# Tuning a helical minibinder against an archaeal ArsR family regulator

The target, an ArsR family transcriptional regulator from Archaea: MKTLSDEEAEKFIMNILREKGKMKTGDVEKEMEKLGAKCPDESVRFLSMLRMKNKIKGKLSVEDKGWMWWI

The starting binder, 78 residues long: NEKQRKILKTLIDKLEKKEEEVKKRVEERGGKGIEELRDLQRSLRMIKYLAENPNFDFEEILENIAYLAKQEKKLLAQ

This is the structural model for those sequences.
């Protein structure tokens, strides 16, 4: 199991969203866990950073009962 | 914006205190509602990160807070 740098974690998230499209925060965490990420619950931090950098889009969806993320 | 930041801190603190109560309620119910609790925790963390941005969108964060307050009420009623 590998500890990922911030850059590596951000790249994983970008690849997940490119491949699978729009998904919930919890789904991103699950995909990170499948890839062997040590701390998948830090996905919120990385998602917020990517959104702040304008690399991804994110919005709270009442219908989906949480934050949704996409490129 | 300093007035807005103080308002957000107060509201977020209240949400965090109520989130602990929700967590205890889910535990008392044998884990019923655990997925909703995890979604709530993720959204609360997101709100905290949004509020740390110097250029935060006050109305966006308030909408998120209102949503979470409703979810906390819902989970406590279960």
């Amino acid at each position: 199991m590998k500890t990922l740098s911030d850059e590596e974690a951000e790249k994983f998230i970008m690849n997940i969203l490119r491949e699978k499209g729009k998904m919930k925060t919890g789904d991103v965490e699950k995909e990170m866990e499948k890839l062997g990420a040590k701390c998948p619950d830090e996905s919120v931090r990385f998602l917020s950073m990517l959104r702040m950098k304008n690399k991804i889009k994110g919005k709270l969806s009442v219908e989906d009962k949480g934050w949704m993320w996409w490129i | 914006n300093e007035k807005q930041r103080k308002i957000l801190k107060t509201l977020i603190d209240k949400l965090e205190k109520k989130e602990e109560e929700v967590k205890k309620r889910v535990e008392e119910r044998g884990g019923k509602g655990i997925e909703e609790l995890r979604d709530l925790q993720r959204s609360l963390r997101m709100i905290k990160y949004l509020a740390e941005n110097p250029n935060f969108d006050f109305e966006e964060i308030l909408e998120n807070i209102a949503y979470l307050a409703k979810q906390e009420k819902k989970l406590l009623a279960q």

The binder's second and third helices face a patch of the target made of helices and strands. Its greasy middle includes Val44, Leu60, Trp67 and Trp69, with charged Lys24, Glu29 and Arg51 around it. Every structure and change in binding here comes from computation, not measurement.

## Proline in place of Ser43, arginine in place of Asn64

On the binder's second helix, Ser43 grazes the target's Gly66 and Trp67. On its third, Asn64 lies against the target's Leu60 and hydrogen-bonds to Trp67. The predicted effect is strongly negative, leaving no reliable pose. Proline may distort the helix, and arginine may crowd the strands.

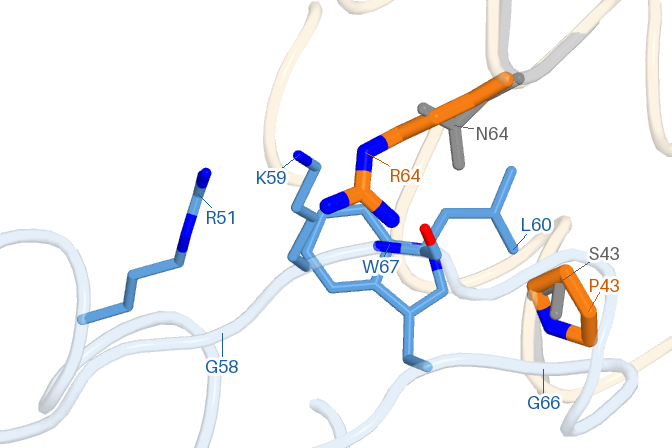
Arg64 and Pro43 overlaid on the earlier pose near the target's Leu60 and Trp67, with old side chains gray, new ones orange and target residues blue. These views use one predicted model apiece and draw its polar contacts as dashes; the text follows the consensus of the predictions, so the two can differ.

## Aspartate in place of Asn64

This mutation turns the amide beside the target's Leu60 and Trp67 into a similarly shaped acid. The design is a far poorer predicted binder, with no dependable placement. Burying a charge against these greasy residues is probably costly.

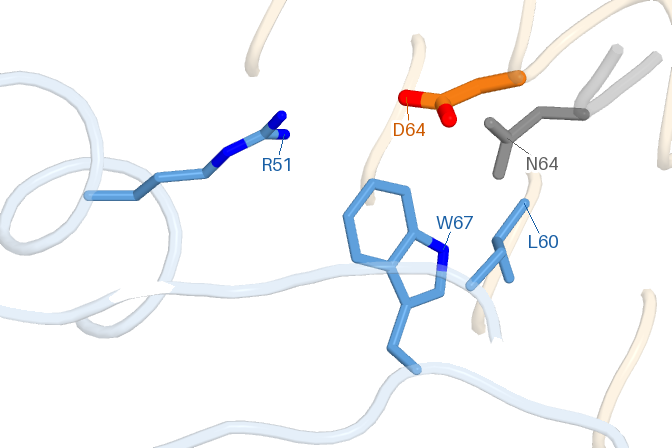
Aspartate in place of Asn64, with the target's Arg51, Leu60 and Trp67.

## Lysine in place of Asp39 and Ser43, glutamine in place of Asn53, arginine in place of Glu60

The binder's Asp39 and Glu60 form salt bridges with the target's Lys24 and Arg51. Ser43 skims the target's Trp67, and Asn53, in a loop, its Met52. By the score, this design is much inferior, and its position is uncertain. Both bridges become pairs of like charges, a plausible cause.

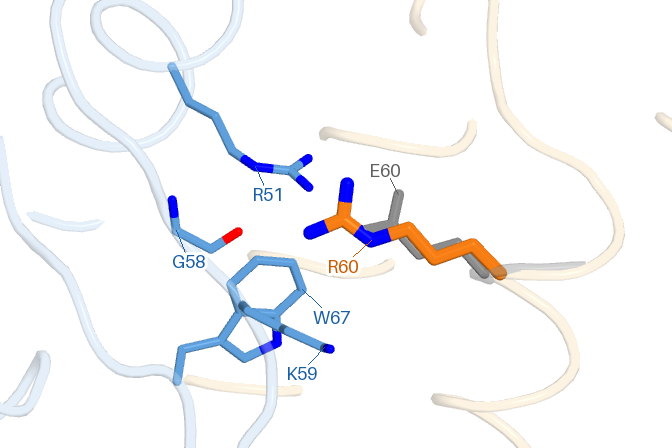
Arginine in place of Glu60, overlaid on the earlier pose near the target's Arg51.

## Phenylalanine in place of Ser43 and Arg45, asparagine in place of Met46, isoleucine in place of Tyr67

Beside lightly engaged Ser43, the binder's Arg45 touches the target's Val44, while Met46 spans Val44, Ser48, Trp67 and Trp69. The binder's Tyr67 meets the target's Leu60, Val62 and Lys65. The predicted effect is heavily negative, and no convincing complex emerges. Lost hydrophobic contact may contribute, but four mutations share the blame.

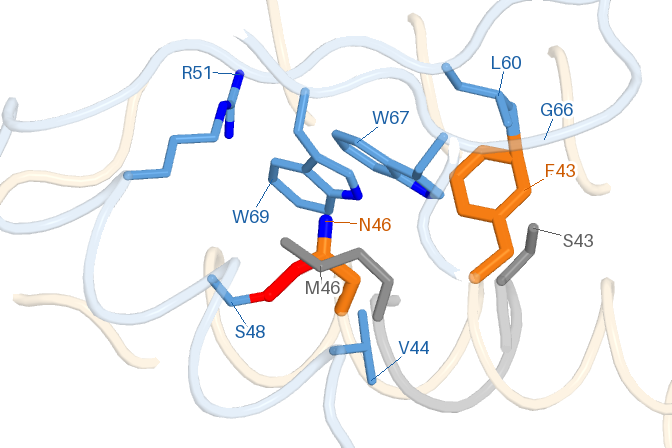
Asn46 and Phe43, with the target's Val44, Trp67 and Trp69.

## Histidine in place of Arg42 and Leu50

The binder's Arg42 lies along the target's Thr25, Gly26 and Val44 and pairs with Glu29. Leu50 rests on the target's Trp67. This design is a poorer predicted binder. Without a trustworthy pose, we cannot tell which histidine is responsible.

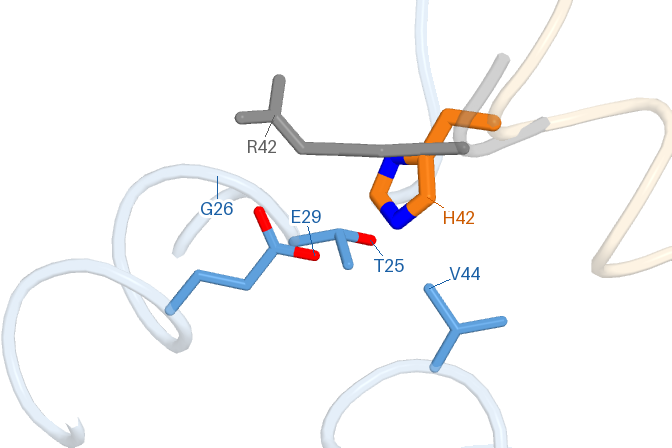
Histidine in place of Arg42, with the target's Thr25, Gly26 and Glu29.

## Leucine in place of Met46

Met46 sits centrally, against the target's Val44, Ser48 and both tryptophans. The prediction is essentially unchanged. Leucine reaches the same residues, suggesting that either greasy side chain serves, and methionine stays.

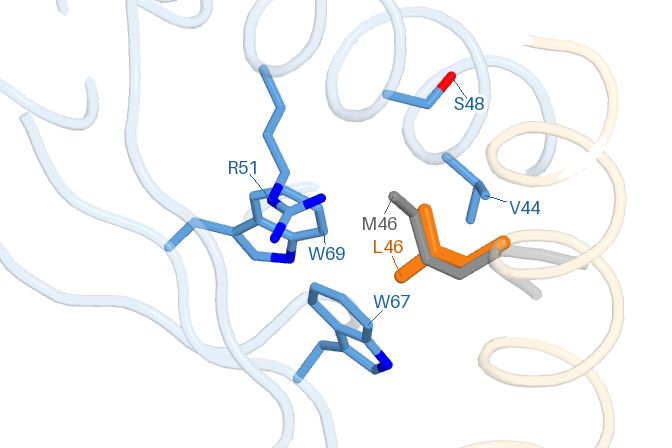
Leucine in place of Met46, with the target's Val44, Trp67 and Trp69.

## Glutamate in place of Arg45 and Tyr67, phenylalanine in place of Tyr49, methionine in place of Glu60

The binder's Arg45 and Tyr49 share the target's Val44, Tyr67 covers its Leu60 and Val62, and Glu60 pairs with its Arg51. The result is far inferior by the score, with no settled pose. Losing a salt bridge and charging a hydrophobic contact could both hurt.

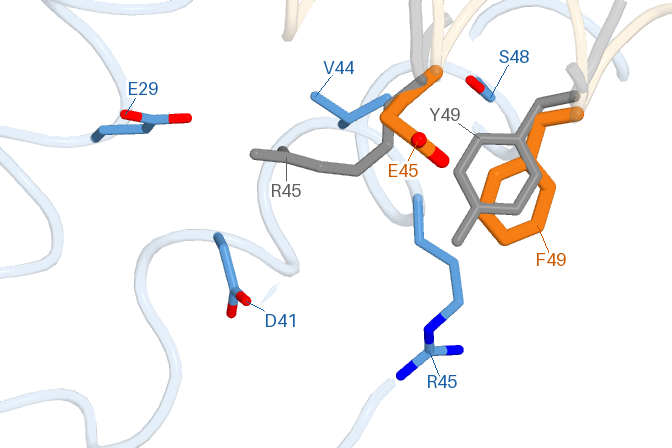
Phe49 and Glu45, with the target's Asp41, Val44 and Ser48.

## Leucine in place of Ser43

Ser43 makes only glancing contact with the target's Gly66 and Trp67. Here the predicted effect is positive, and this becomes the best design so far. Leucine brushes the target's Leu60 and Trp67. The binder's Arg45 gains a salt bridge to the target's Asp41, while Asp39 loses its bridge and Tyr67 stops resting on Lys65. Leucine may suit the greasy surroundings and steady the helix.

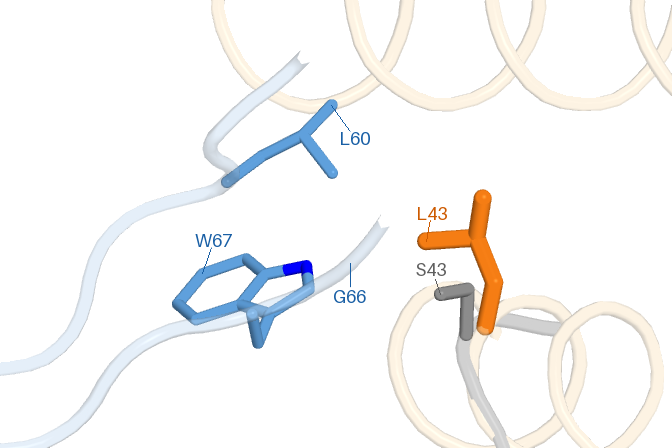
Leucine in place of Ser43, with the target's Leu60, Gly66 and Trp67.

## Arginine in place of Tyr49, phenylalanine in place of Leu50

Tyr49 lies across the target's Val44, Arg45 and Ser48, and Leu50 meets its Trp67. This pair gives a much poorer predicted binder that cannot be placed reliably. Repulsion from the target's arginines or crowding by phenylalanine might explain it.

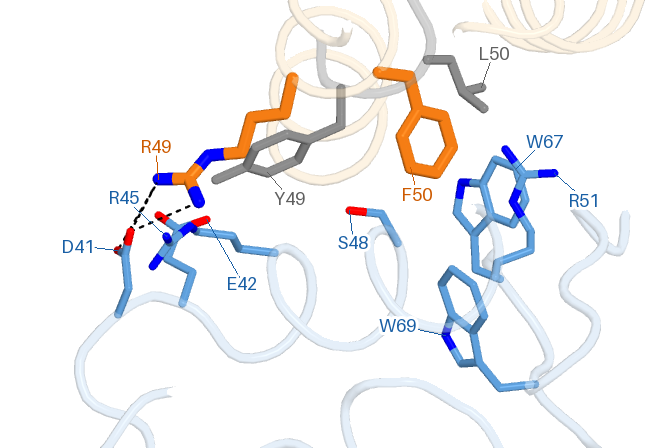
Arg49 and Phe50, with the target's Arg45, Arg51 and Trp67.

## Lysine in place of Arg45 and Glu60

These binder residues bridge to the target's Asp41 and Arg51, respectively. The predicted effect is sharply negative. Lys45 touches only the target's Val44, and Lys60 finds no lasting partner, so the two missing bridges are the likely cause.

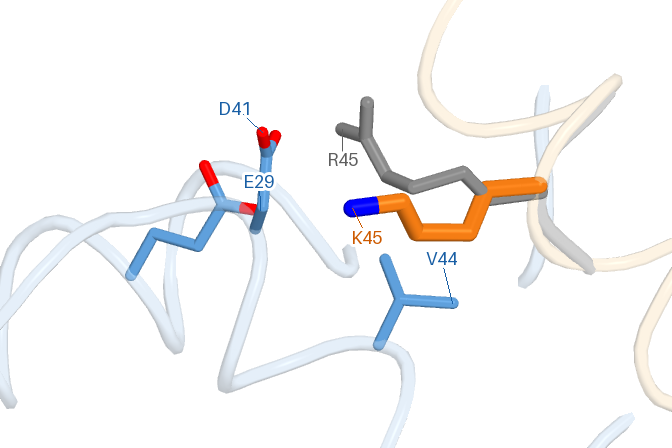
Lysine in place of Arg45, with the target's Asp41 and Val44.

## Glutamate in place of Arg45, asparagine in place of Tyr49, aspartate in place of Leu50, alanine in place of Glu60

The same bridging residues change, along with those covering the target's Val44 and Trp67. The design ranks far inferior by the score, without a credible pose. It probably surrenders too much pairing and packing at once.

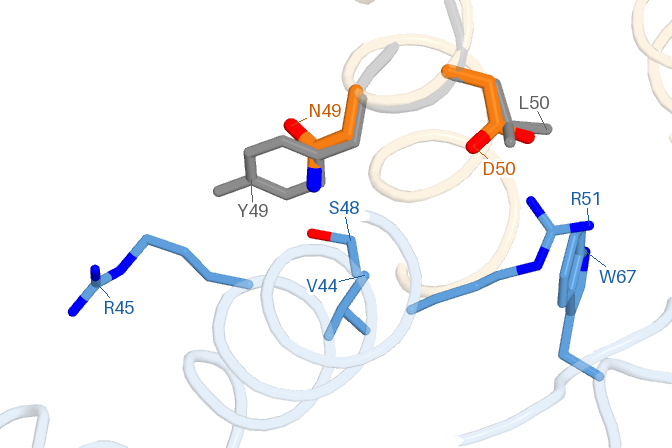
Asp50 and Asn49, overlaid on the earlier pose near the target's Val44, Ser48 and Trp67.

## Arginine in place of Tyr49

Now the ring over the target's Val44, Arg45 and Ser48 changes alone. Again we get a far poorer predicted binder and no firm placement. This mutation suffices, presumably by trading a flat contact for positive charge beside the target's Arg45.

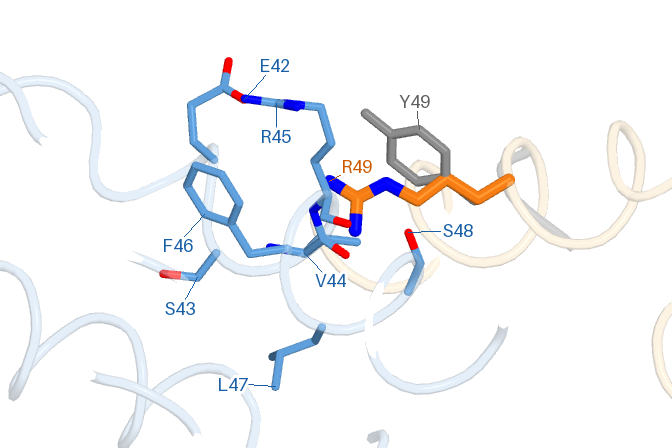
Arginine in place of Tyr49, overlaid on the earlier pose near the target's Val44, Arg45 and Ser48.

## Glutamate in place of Leu50

Leu50's partner is the target's Trp67. The predicted effect is negative. Glutamate hydrogen-bonds to the target's Ser48 and bridges to Arg51, while the binder's Leu43 settles against the target's Leu60. These gains apparently cannot repay stripping water from a charge here.

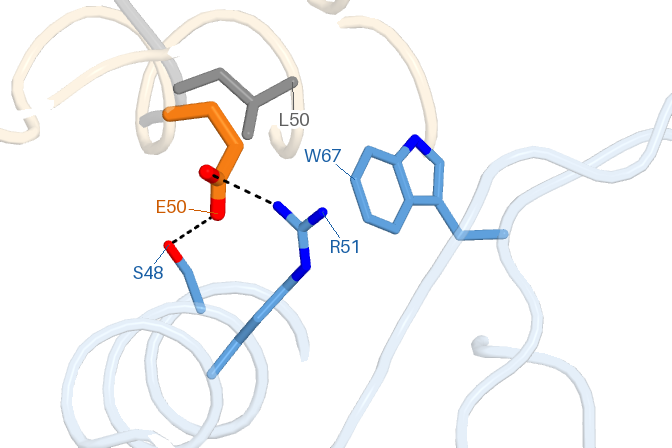
Glutamate in place of Leu50, with the target's Ser48, Arg51 and Trp67.

## Glycine in place of Leu43, histidine in place of Asn64

Both binder residues face the target's Leu60 and Trp67, Leu43 only lightly. By the score, the design is greatly inferior, and its pose is unresolved. Glycine may loosen the helix, and histidine may not reproduce asparagine's hydrogen bond.

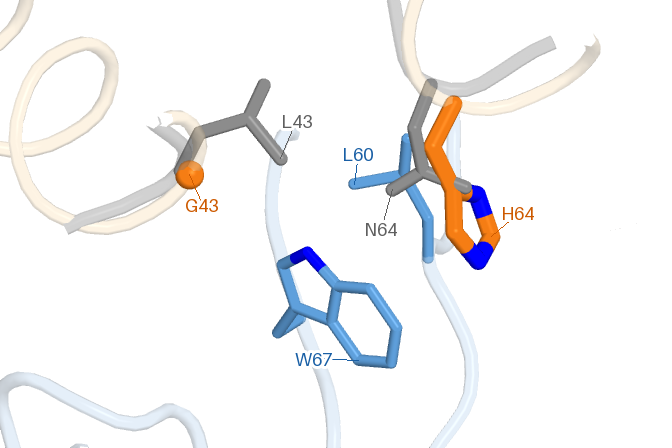
His64 and Gly43, with the target's Leu60 and Trp67.

## Glutamate in place of Lys3 and Gln4, threonine in place of Met46, aspartate in place of Asn53

Lys3 and Gln4, on the binder's first helix, make no persistent target contact. Met46 occupies the center, and Asn53 now touches the target's Met52. This is a better predicted binder, and all four mutations carry forward. Thr46 keeps only the two tryptophans, Asp53 keeps Met52, and the glutamates remain unengaged. The binder's Arg45 loses its packing against the target's Asp41. The contacts do not explain the gain, though added negative charge may complement the site's basic residues.

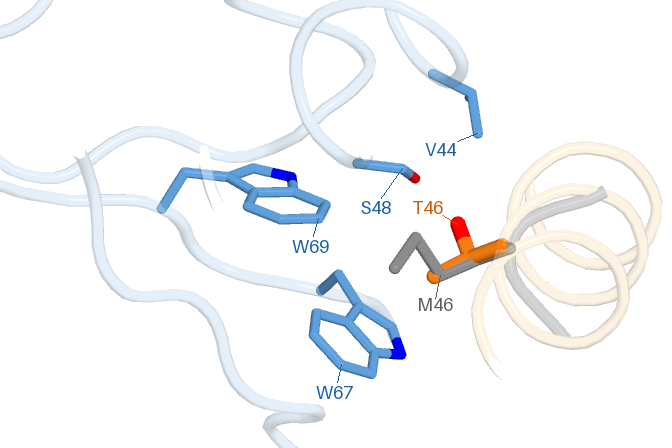
Threonine in place of Met46, with the target's Val44, Trp67 and Trp69.

## Histidine in place of Arg42, serine in place of Leu50

Arg42 contacts the target's Thr25 and Gly26 and bridges to Glu29, while Leu50 leans on Trp67. The predicted effect is positive, making this the best design so far. His42 touches the target's Thr25 and hydrogen-bonds to Glu29, Ser50 just skims Trp67, and the binder's Tyr49 gains a hydrogen bond to the target's Glu42. Smaller side chains may let the helix seat differently. The earlier double-histidine loss could reflect His50 or the different background.

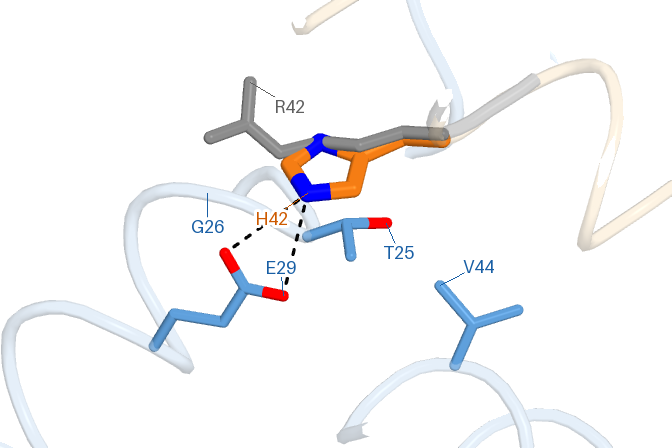
Histidine in place of Arg42, with the target's Thr25 and Glu29.

## Arginine in place of His42

This reverses only the mutation facing the target's Thr25 and Glu29. The design is far inferior by the score. Arginine bridges to Glu29 again, but the binder's Asp39 loses the bridge to the target's Lys24 that it had regained. In this background histidine matters, perhaps because it fits without disturbing that neighboring pair.

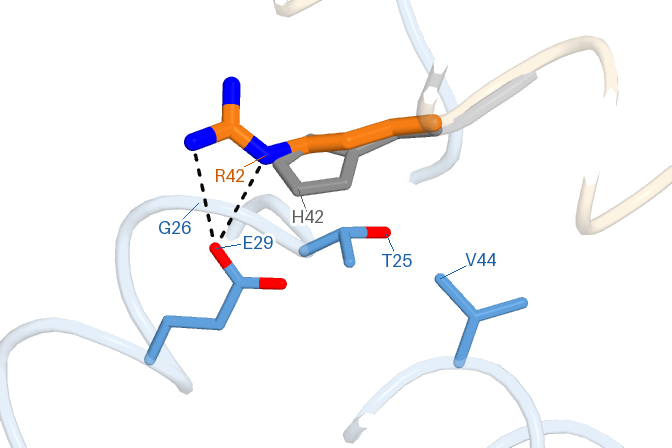
Arginine in place of His42, with the target's Thr25, Gly26 and Glu29.

## What this target wants

The best design overall carries Glu3, Glu4, His42, Leu43, Thr46, Ser50 and Asp53. It is a far better predicted binder than the start, with a confidently modelled interface.

Its sequence: NEEERKILKTLIDKLEKKEEEVKKRVEERGGKGIEELRDLQHLLRTIKYSAEDPNFDFEEILENIAYLAKQEKKLLAQ

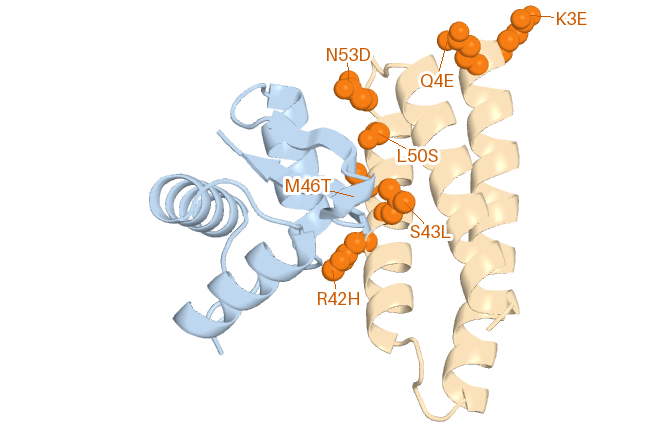
The final complex, with the target pale blue, the binder pale orange and mutated side chains as orange spheres.

The predictions favor uncharged binder residues over the target's greasy center: Asn64 hydrogen-bonding to Trp67, Tyr67 on Leu60 and Val62, and leucine at position 43. Binder position 46 accommodates methionine, leucine or, alongside other mutations, threonine against the tryptophans. Tyr49 covers the target's Val44, Arg45 and Ser48.

At the rim, they favor compact His42 facing the target's Glu29, accompanied by small Ser50. The binder's Asp39, Arg45 and Glu60 end up paired with the target's Lys24, Glu42 and Arg51, although those binder positions, like Tyr67, never change alone.

They disfavor acids at binder positions 50 and 64, arginine at 49, and combinations that reverse the rim's charges. A new salt bridge does not guarantee better predicted binding.